The binder covered a largely hydrophobic surface on its target, a bacterial HIT domain-containing protein, where loops rich in proline, leucine and phenylalanine met strand and helix residues. It was a 63-residue minibinder that started out with its first helix lying across this surface.

Target sequence: MAIDVNNPCLFCNLPKNLPIQAENDLAFAVYDGFPVSPAHVLVIPKRHVANYFDLTSDELAAIQDLLVIMKKQVDEKFHPDGYNVGVNVGEPAGQSVFHVHVHLIPRYKGDVANPRGGVRGVIPSKQKY

Starting binder sequence: QFDLEEFKSMFLFQAFLAKMAGDKEAYKKFKEALEKAKTEEEAEKYYDEIYDLYEEFRKKFAI

Computed backbone of the complex, before any changes:
């Protein structure tokens, strides 16, 4: 894996200065710097790649393995009641750092009044159903 | 609520953004929190002291 250390990308520079929660050959997991809930995790490929759909099959498998590992660790320590898993692809979908990061967002009963619809809430007026 | 590792991630992300923005005072505050908070209780105390700055950066850079 190659990381371009001259790249000012937030995630390309994280491994040097941030506690890594889990890691394998192609990906690593950290707690989000802007968490929406306790134990909000980002799973991030080591390669600087902007678009989720440009990930290799091996990178997808590596990311999925860390999602499972992190869910287990978060379950044991934080006892969430559920999860949302998601990725923002492209600026119109809210991507603001152009290096893939997959969100693992723990959910706790009562954290919102009506959670029905889940990820439909990316269009807030369309969440309810 | 948040544990020590979560606070460290918050402080590091914000220090990086402050450095990119050229905001020396904010960088110093976030970096100090990252380096000096040794326990969850200390990290929470730093977070409370810089909460307004954290929210300013969240709205400016991360949405």
């Amino acid at each position: 894996m190659a990381i371009d250390v001259n790249n000012p990308c937030l995630f390309c520079n994280l491994p040097k200065n941030l506690p890594i929660q889990a890691e394998n050959d192609l990906a690593f997991a950290v707690y989000d710097g802007f968490p929406v809930s306790p134990a909000h995790v980002l799973v991030i490929p080591k390669r600087h790649v902007a678009n989720y759909f440009d990930l290799t099959s091996d990178e997808l498998a590596a990311i999925q393995d860390l999602l499972v590992i992190m869910k287990k660790q978060v379950d044991e320590k934080f006892h969430p009641d559920g999860y949302n898993v998601g990725v923002n692809v492209g600026e119109p979908a809210g991507q603001s750092v152009f290096h893939v990061h997959v969100h693992l967002i723990p959910r706790y009963k009562g954290d919102v009044a009506n959670p029905r619809g889940g990820v439909r809430g990316v269009i807030p007026s369309k969440q309810k159903y | 609520q948040f544990d020590l590792e979560e606070f460290k991630s918050m402080f590091l992300f914000q220090a990086f953004l402050a450095k990119m923005a050229g905001d020396k005072e904010a960088y110093k505050k976030f970096k100090e929190a990252l380096e000096k908070a040794k326990t969850e209780e200390e990290a929470e105390k730093y977070y409370d002291e810089i909460y307004d700055l954290y929210e300013e950066f969240r709205k400016k850079f991360a949405i």

None of these binders was made or assayed, and all structures and binding effects are computed predictions. Each trial changed the running best, initially the starting design. Replaced residues belong to the binder, and the residues they touched belong to the target.

## Trial 1: E6K

Glu6, in the first helix, lay against Tyr31 and Phe78 and hydrogen-bonded to the backbone of Ala39. With lysine there, predicted binding was greatly reduced. The variant could not be placed reliably on the target, perhaps because lysine reversed the charge and could not accept that hydrogen bond.

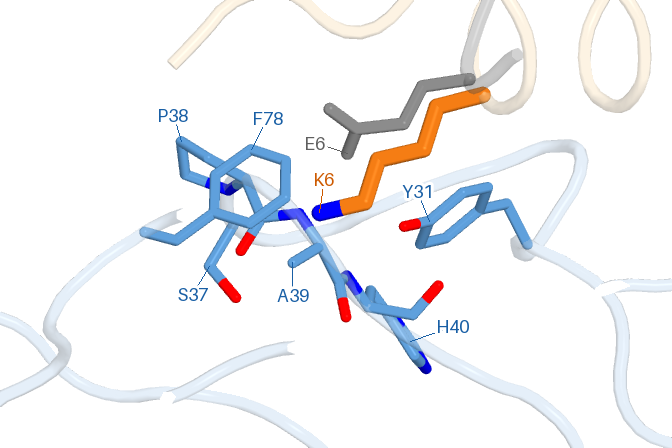
E6K overlaid on the earlier pose, with the old side chain gray, the new one orange, and target residues including Tyr31, Ala39 and Phe78 blue. In every panel, a dashed line is a polar contact in that particular model; a bond that most other predictions lack is treated as absent in the text.

## Trial 2: L12I

Isoleucine replaced Leu12, which touched Leu14, Asn17 and Leu18 from the first helix. Predicted binding improved, and this became the running best. Ile12 traded Leu14 for Pro15, while binder Phe16 also reached Pro15 and binder Ile63 met Phe11. Branching closer to the backbone may have fitted this target loop better.

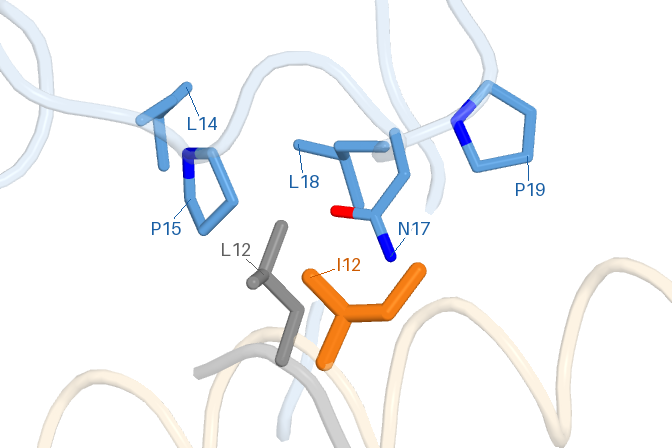
L12I beside target Leu14, Pro15, Asn17 and Leu18.

## Trial 3: F16K

A helical turn farther along, Phe16 rested against Met1, Ile3, Leu10, Asn13 and Pro15. Its replacement by lysine sharply reduced predicted binding. No dependable bound arrangement emerged, suggesting that this mostly nonpolar patch could not accommodate a charge.

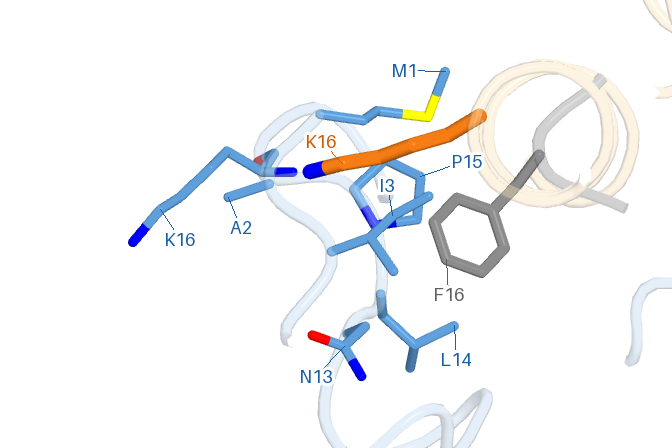
F16K overlaid on the earlier pose, near target Met1, Ile3, Asn13 and Pro15.

## Trial 4: F61L

Phe61, in the third helix, touched Phe34. Once modelled, leucine here was expected to hurt binding. Leu61 had no lasting partner, binder Ala62 left Phe34, and binder Ile63 lost both Phe11 and its backbone hydrogen bond to His101. The phenyl ring may have helped position the binder's tail.

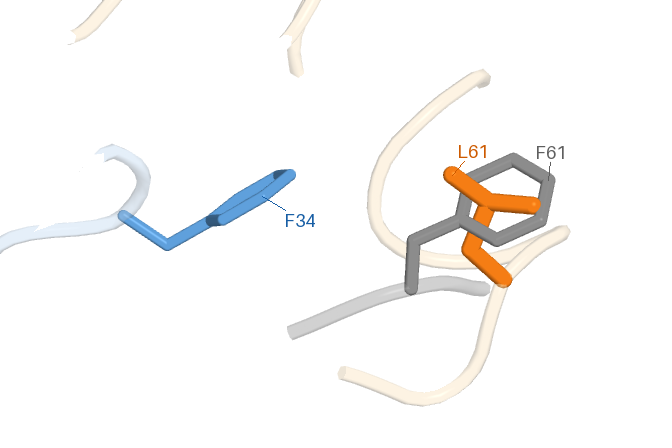
F61L beside target Phe34.

## Trial 5: F16L

Leucine took the place of Phe16 against Met1, Ile3, Leu10, Asn13 and Pro15. The replacement improved predicted binding and was carried forward. Leu16 touched Met1, Ile3, Leu10 and Leu14, and binder Lys19 gained a hydrogen bond to the backbone of target Met1. Unlike lysine, leucine kept the patch nonpolar, and its smaller size may have let neighbouring residues settle closer.

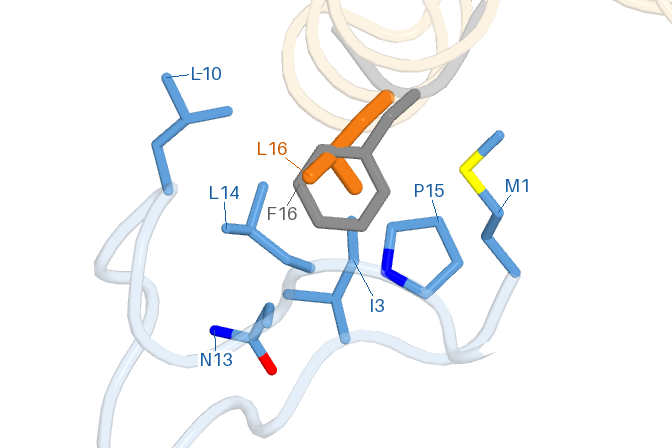
F16L among target Met1, Ile3, Leu10 and Leu14.

## Trial 6: F61H

In the running best, Phe61 now only grazed Ser96. Histidine in its place reduced predicted binding by a wide margin. His61 made no persistent contact, binder Phe2 lost Pro35 and Pro38, and binder Lys19 no longer lay against Met1. The local contacts did not explain so large an effect, though a polar ring might have disturbed the binder's own packing.

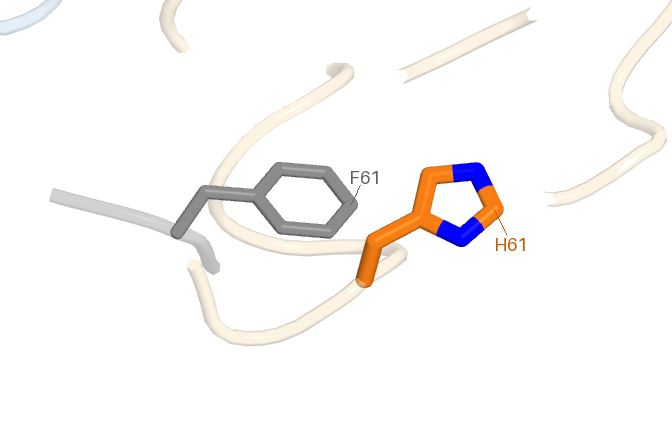
F61H with the old binder overlaid on the new pose and no target residue close enough to draw.

## Trial 7: E6I

Isoleucine replaced Glu6, which touched Tyr31 and Phe78 and hydrogen-bonded to Ala39. Predicted binding was reduced. Ile6 lay against the same residues but could not form the hydrogen bond, and binder Phe2 lost Pro35 and Pro38. Together with E6K, this suggested that the site favored a hydrogen-bond acceptor despite its aromatic surroundings.

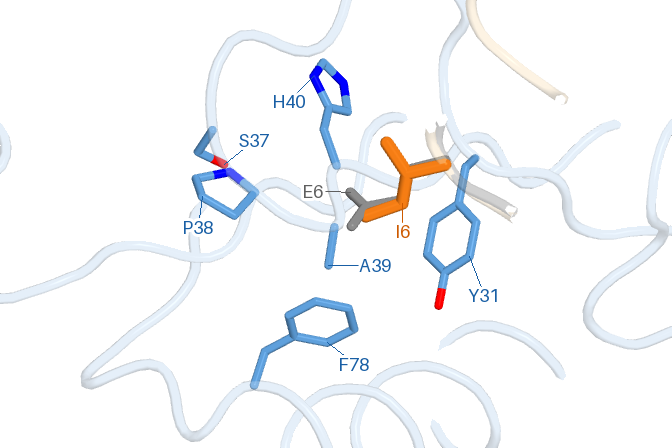
E6I near target Tyr31, Ala39 and Phe78.

## Trial 8: S9W and F13D

Both replacements fell in the first helix, where Ser9 touched Tyr31 and Phe13 nestled among Leu10, Phe11, Leu14, Leu18, Val30, Asp32 and Gly33. Together they greatly reduced predicted binding, leaving no credible placement on the target. Aspartate probably suited the hydrophobic pocket poorly, and tryptophan may have crowded Tyr31, but this trial could not separate their effects.

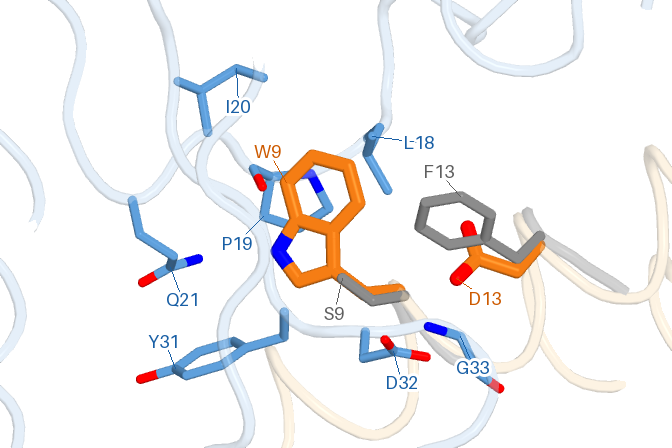
S9W and F13D overlaid on the earlier pose, near target Leu18, Tyr31, Asp32 and Gly33.

## Trial 9: D3M and L17I

Asp3, in the opening loop, touched Phe78 and formed a salt bridge with Lys77, while Leu17, in the first helix, touched Leu10 and Phe34. With methionine and isoleucine in their places, predicted binding improved, and both joined the running best. Each kept its partners, although the salt bridge disappeared, and binder Met20 reached Asn13. Better nonpolar fit was a plausible cause, but neither replacement could be credited alone.

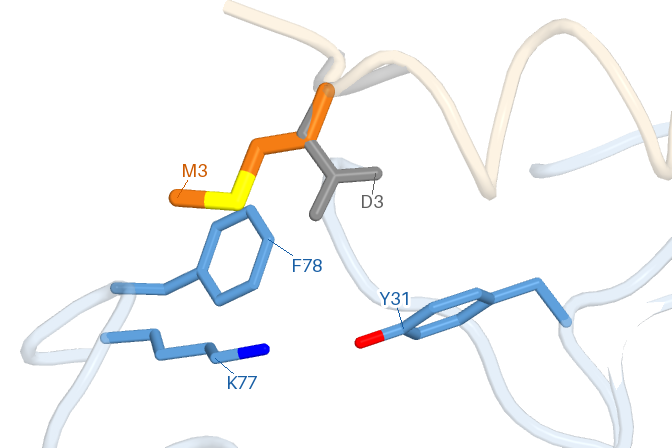
D3M beside target Tyr31, Lys77 and Phe78.

## Trial 10: I63F

The binder's last residue, Ile63, touched Leu10, Phe11 and Val97. Phenylalanine there was expected to help binding and was kept. Phe63 retained those partners, added Phe34 and Leu42, and hydrogen-bonded through its backbone to His101 and His103. The larger ring seemed to fill the pocket more fully, holding the chain end near the histidines.

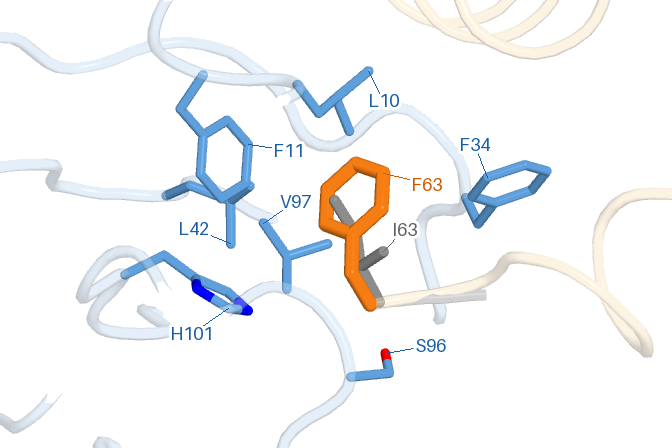
I63F among target Leu10, Phe11, Phe34, Leu42, Val97 and His101.

## Trial 11: E5F

Glu5, early in the first helix, lay against Pro19 and Tyr31 and hydrogen-bonded to Gln21. Changing it to phenylalanine strongly reduced predicted binding. The ring still touched Pro19 and Tyr31 but offered Gln21 no hydrogen bond, a loss that extra nonpolar bulk apparently could not repay.

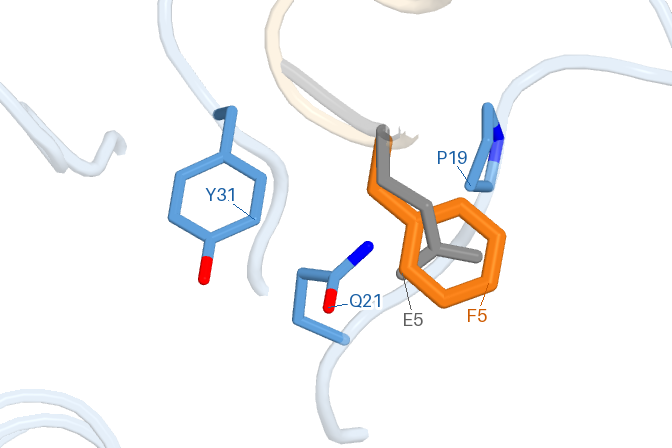
E5F beside target Pro19, Gln21 and Tyr31.

## Trial 12: R58E

Glutamate replaced Arg58, which leaned on Phe34 from the third helix. Predicted binding was essentially unchanged, and the running best kept arginine. Glu58 also touched Phe34, so the contact probably depended on the side chain's carbon stem more than on its charge.

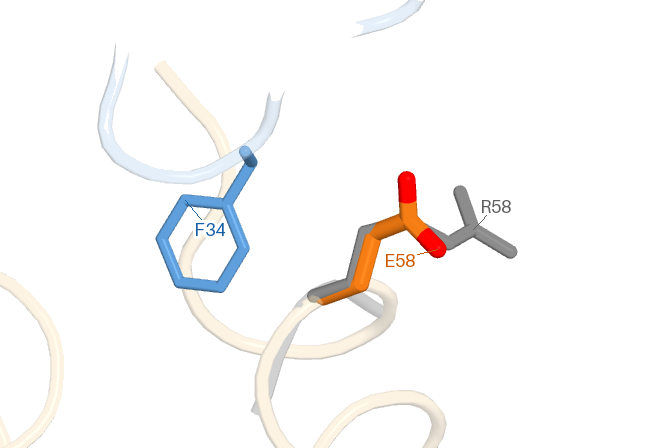
R58E beside target Phe34.

## Trial 13: R58T

The same Arg58, resting against Phe34, became threonine. This time predicted binding was greatly reduced. Thr58 still met Phe34, but binder Tyr54 lost that ring, and binder Lys19 stopped lying against Met1 and Ile3. Short, branched threonine suits helices less well than arginine or glutamate and may have shifted the binder.

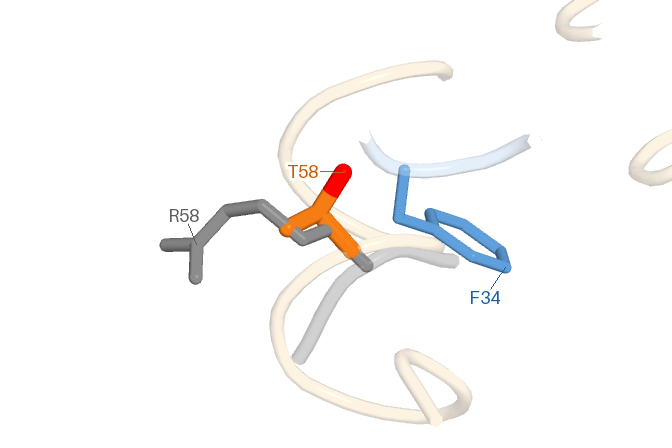
R58T beside target Phe34.

## Trial 14: E6I and F61Y

Isoleucine replaced Glu6, the partner of Tyr31, Phe78 and the Ala39 backbone, while tyrosine replaced Phe61, which now just brushed Phe34. The pair was expected to hurt binding. Ile6 again lacked the hydrogen bond, binder Phe2 moved from Pro35 and Pro38 to Lys77 and Phe78, and Tyr61 remained peripheral. E6I alone had been unfavorable, so tyrosine's contribution was unclear.

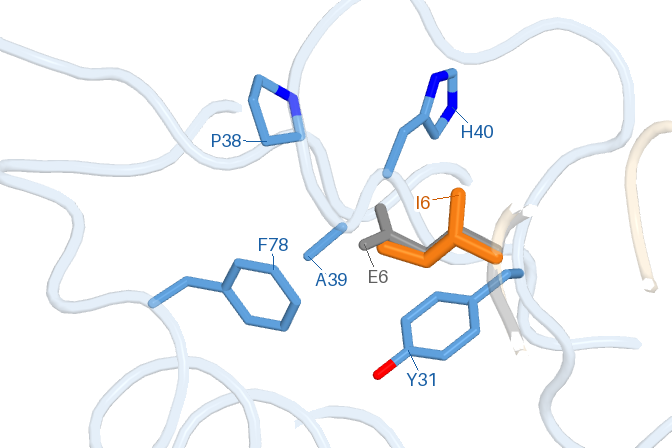
E6I among target Tyr31, Pro38, Ala39 and Phe78.

## Trial 15: F63Q

Phe63 sat among Leu10, Phe11, Phe34, Leu42 and Val97, its backbone bonded to His101 and His103. Glutamine brought a large reduction in predicted binding. Gln63 touched only Ser96, and binder Ala62 lost its backbone hydrogen bond to that serine. The polar amide was probably a poor match for the pocket, leaving the tail unanchored.

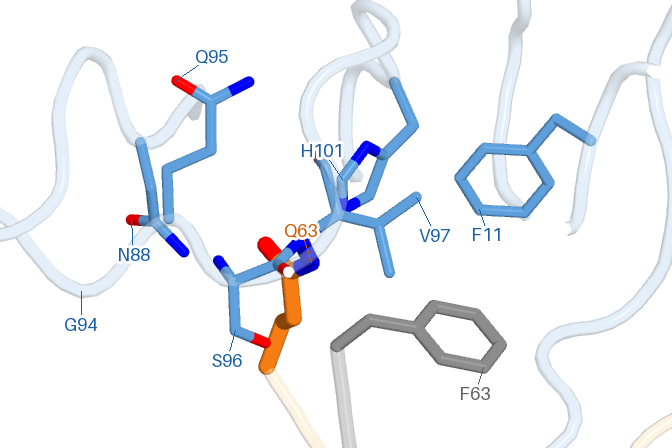
F63Q near target Phe11, Ser96, Val97 and His101.

## Trial 16: M10T and F63R

Threonine replaced Met10, which touched Pro35 from the first helix, and arginine replaced Phe63 in the pocket around Phe11 and Leu42. Predicted binding was severely reduced. Thr10 only skimmed Asp32, Gly33 and Pro35, Arg63 touched just Ser96, and binder Phe57 lost Phe34. The resemblance to F63Q suggested that vacating the pocket mattered, although M10T could also have contributed.

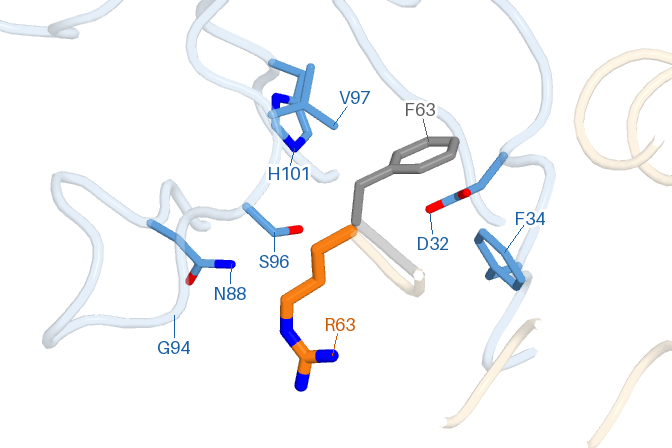
F63R near target Phe34, Ser96, Val97 and His101.

## Trial 17: Q1M

Gln1, at the start of the binder, made only glancing contact with Pro38 and Phe78. Methionine left predicted binding about the same and was not adopted. It touched those residues just as lightly, probably being too exposed to gain from its hydrophobicity.

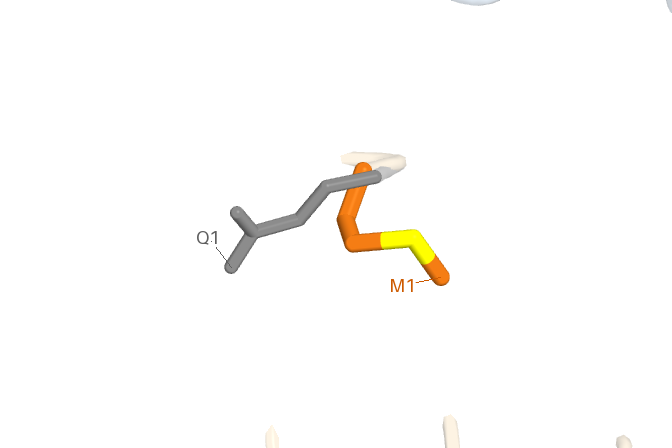
Q1M with no target residue close enough to draw.

## Trial 18: K19R

Lys19, in the first helix, touched target Met1 and Ile3 and hydrogen-bonded to the former's backbone. With arginine, predicted binding was practically unchanged, so lysine stayed. Arg19 kept Met1 and the hydrogen bond, although both it and binder Leu16 lost Ile3. Either long hydrogen-bond donor seemed adequate.

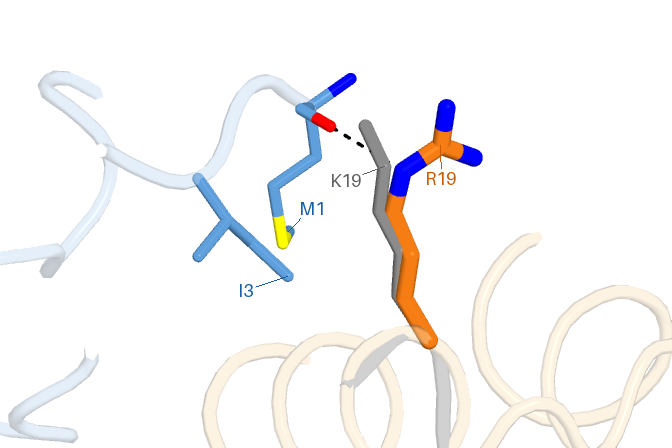
K19R beside target Met1 and Ile3.

## Trial 19: F13D

Aspartate replaced Phe13, which was surrounded by Leu10, Phe11, Leu14, Leu18, Val30, Asp32 and Gly33. On its own, this replacement was expected to hurt binding badly. The binder had no reliable bound position, probably because a small charged group now faced a hydrophobic pocket bordered by the like-charged Asp32. F13D could thus have accounted for trial 8, leaving the effect of S9W unknown.

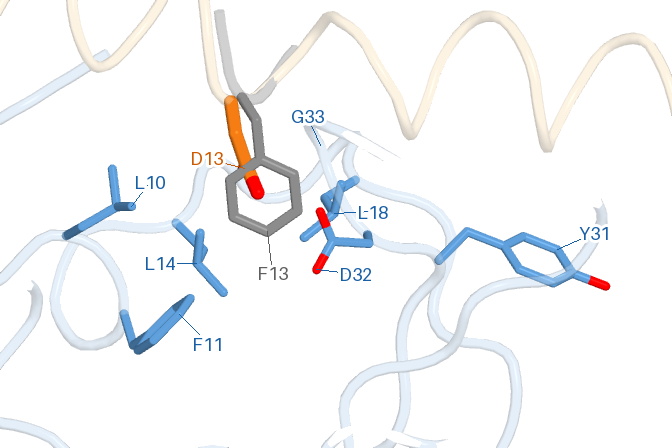
F13D overlaid on the earlier pose, among target Leu10, Phe11, Leu14, Leu18 and Asp32.

## What the predictions favored

The overall best design came from trial 10 and carried L12I, F16L, D3M, L17I and I63F. Its predicted binding was greatly improved over the start, and its interface was modelled with confidence.

Final binder sequence: QFMLEEFKSMFIFQALIAKMAGDKEAYKKFKEALEKAKTEEEAEKYYDEIYDLYEEFRKKFAF

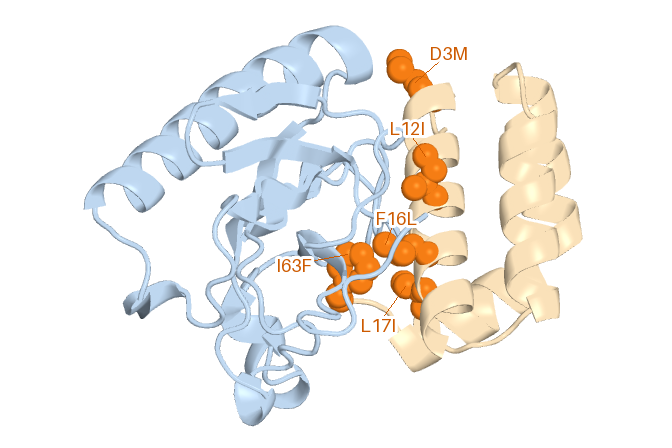
The final complex, with the target pale blue, the binder pale orange and the side chains that differ from the start as orange spheres.

The predictions favored phenylalanine anchors at binder positions 13 and 63, both reaching target Leu10 and Phe11, with the terminal backbone bonded to target His101 and His103. Along the first helix they preferred medium-sized aliphatic side chains, isoleucine at 12 and leucine at 16. Methionine at 3 and isoleucine at 17 were supported only as a pair. Polar contacts mattered too: glutamate was favored at 5 and 6, facing target Gln21 and the Ala39 backbone, and either lysine or arginine served at 19. Near target Phe34, position 58 accepted a long side chain of either charge, and 61 did best as phenylalanine.

The changes to avoid, by these predictions, were charged or polar side chains at 13, 16 and 63, loss of the hydrogen-bond acceptors at 5 and 6, threonine at 58, and leucine or histidine at 61.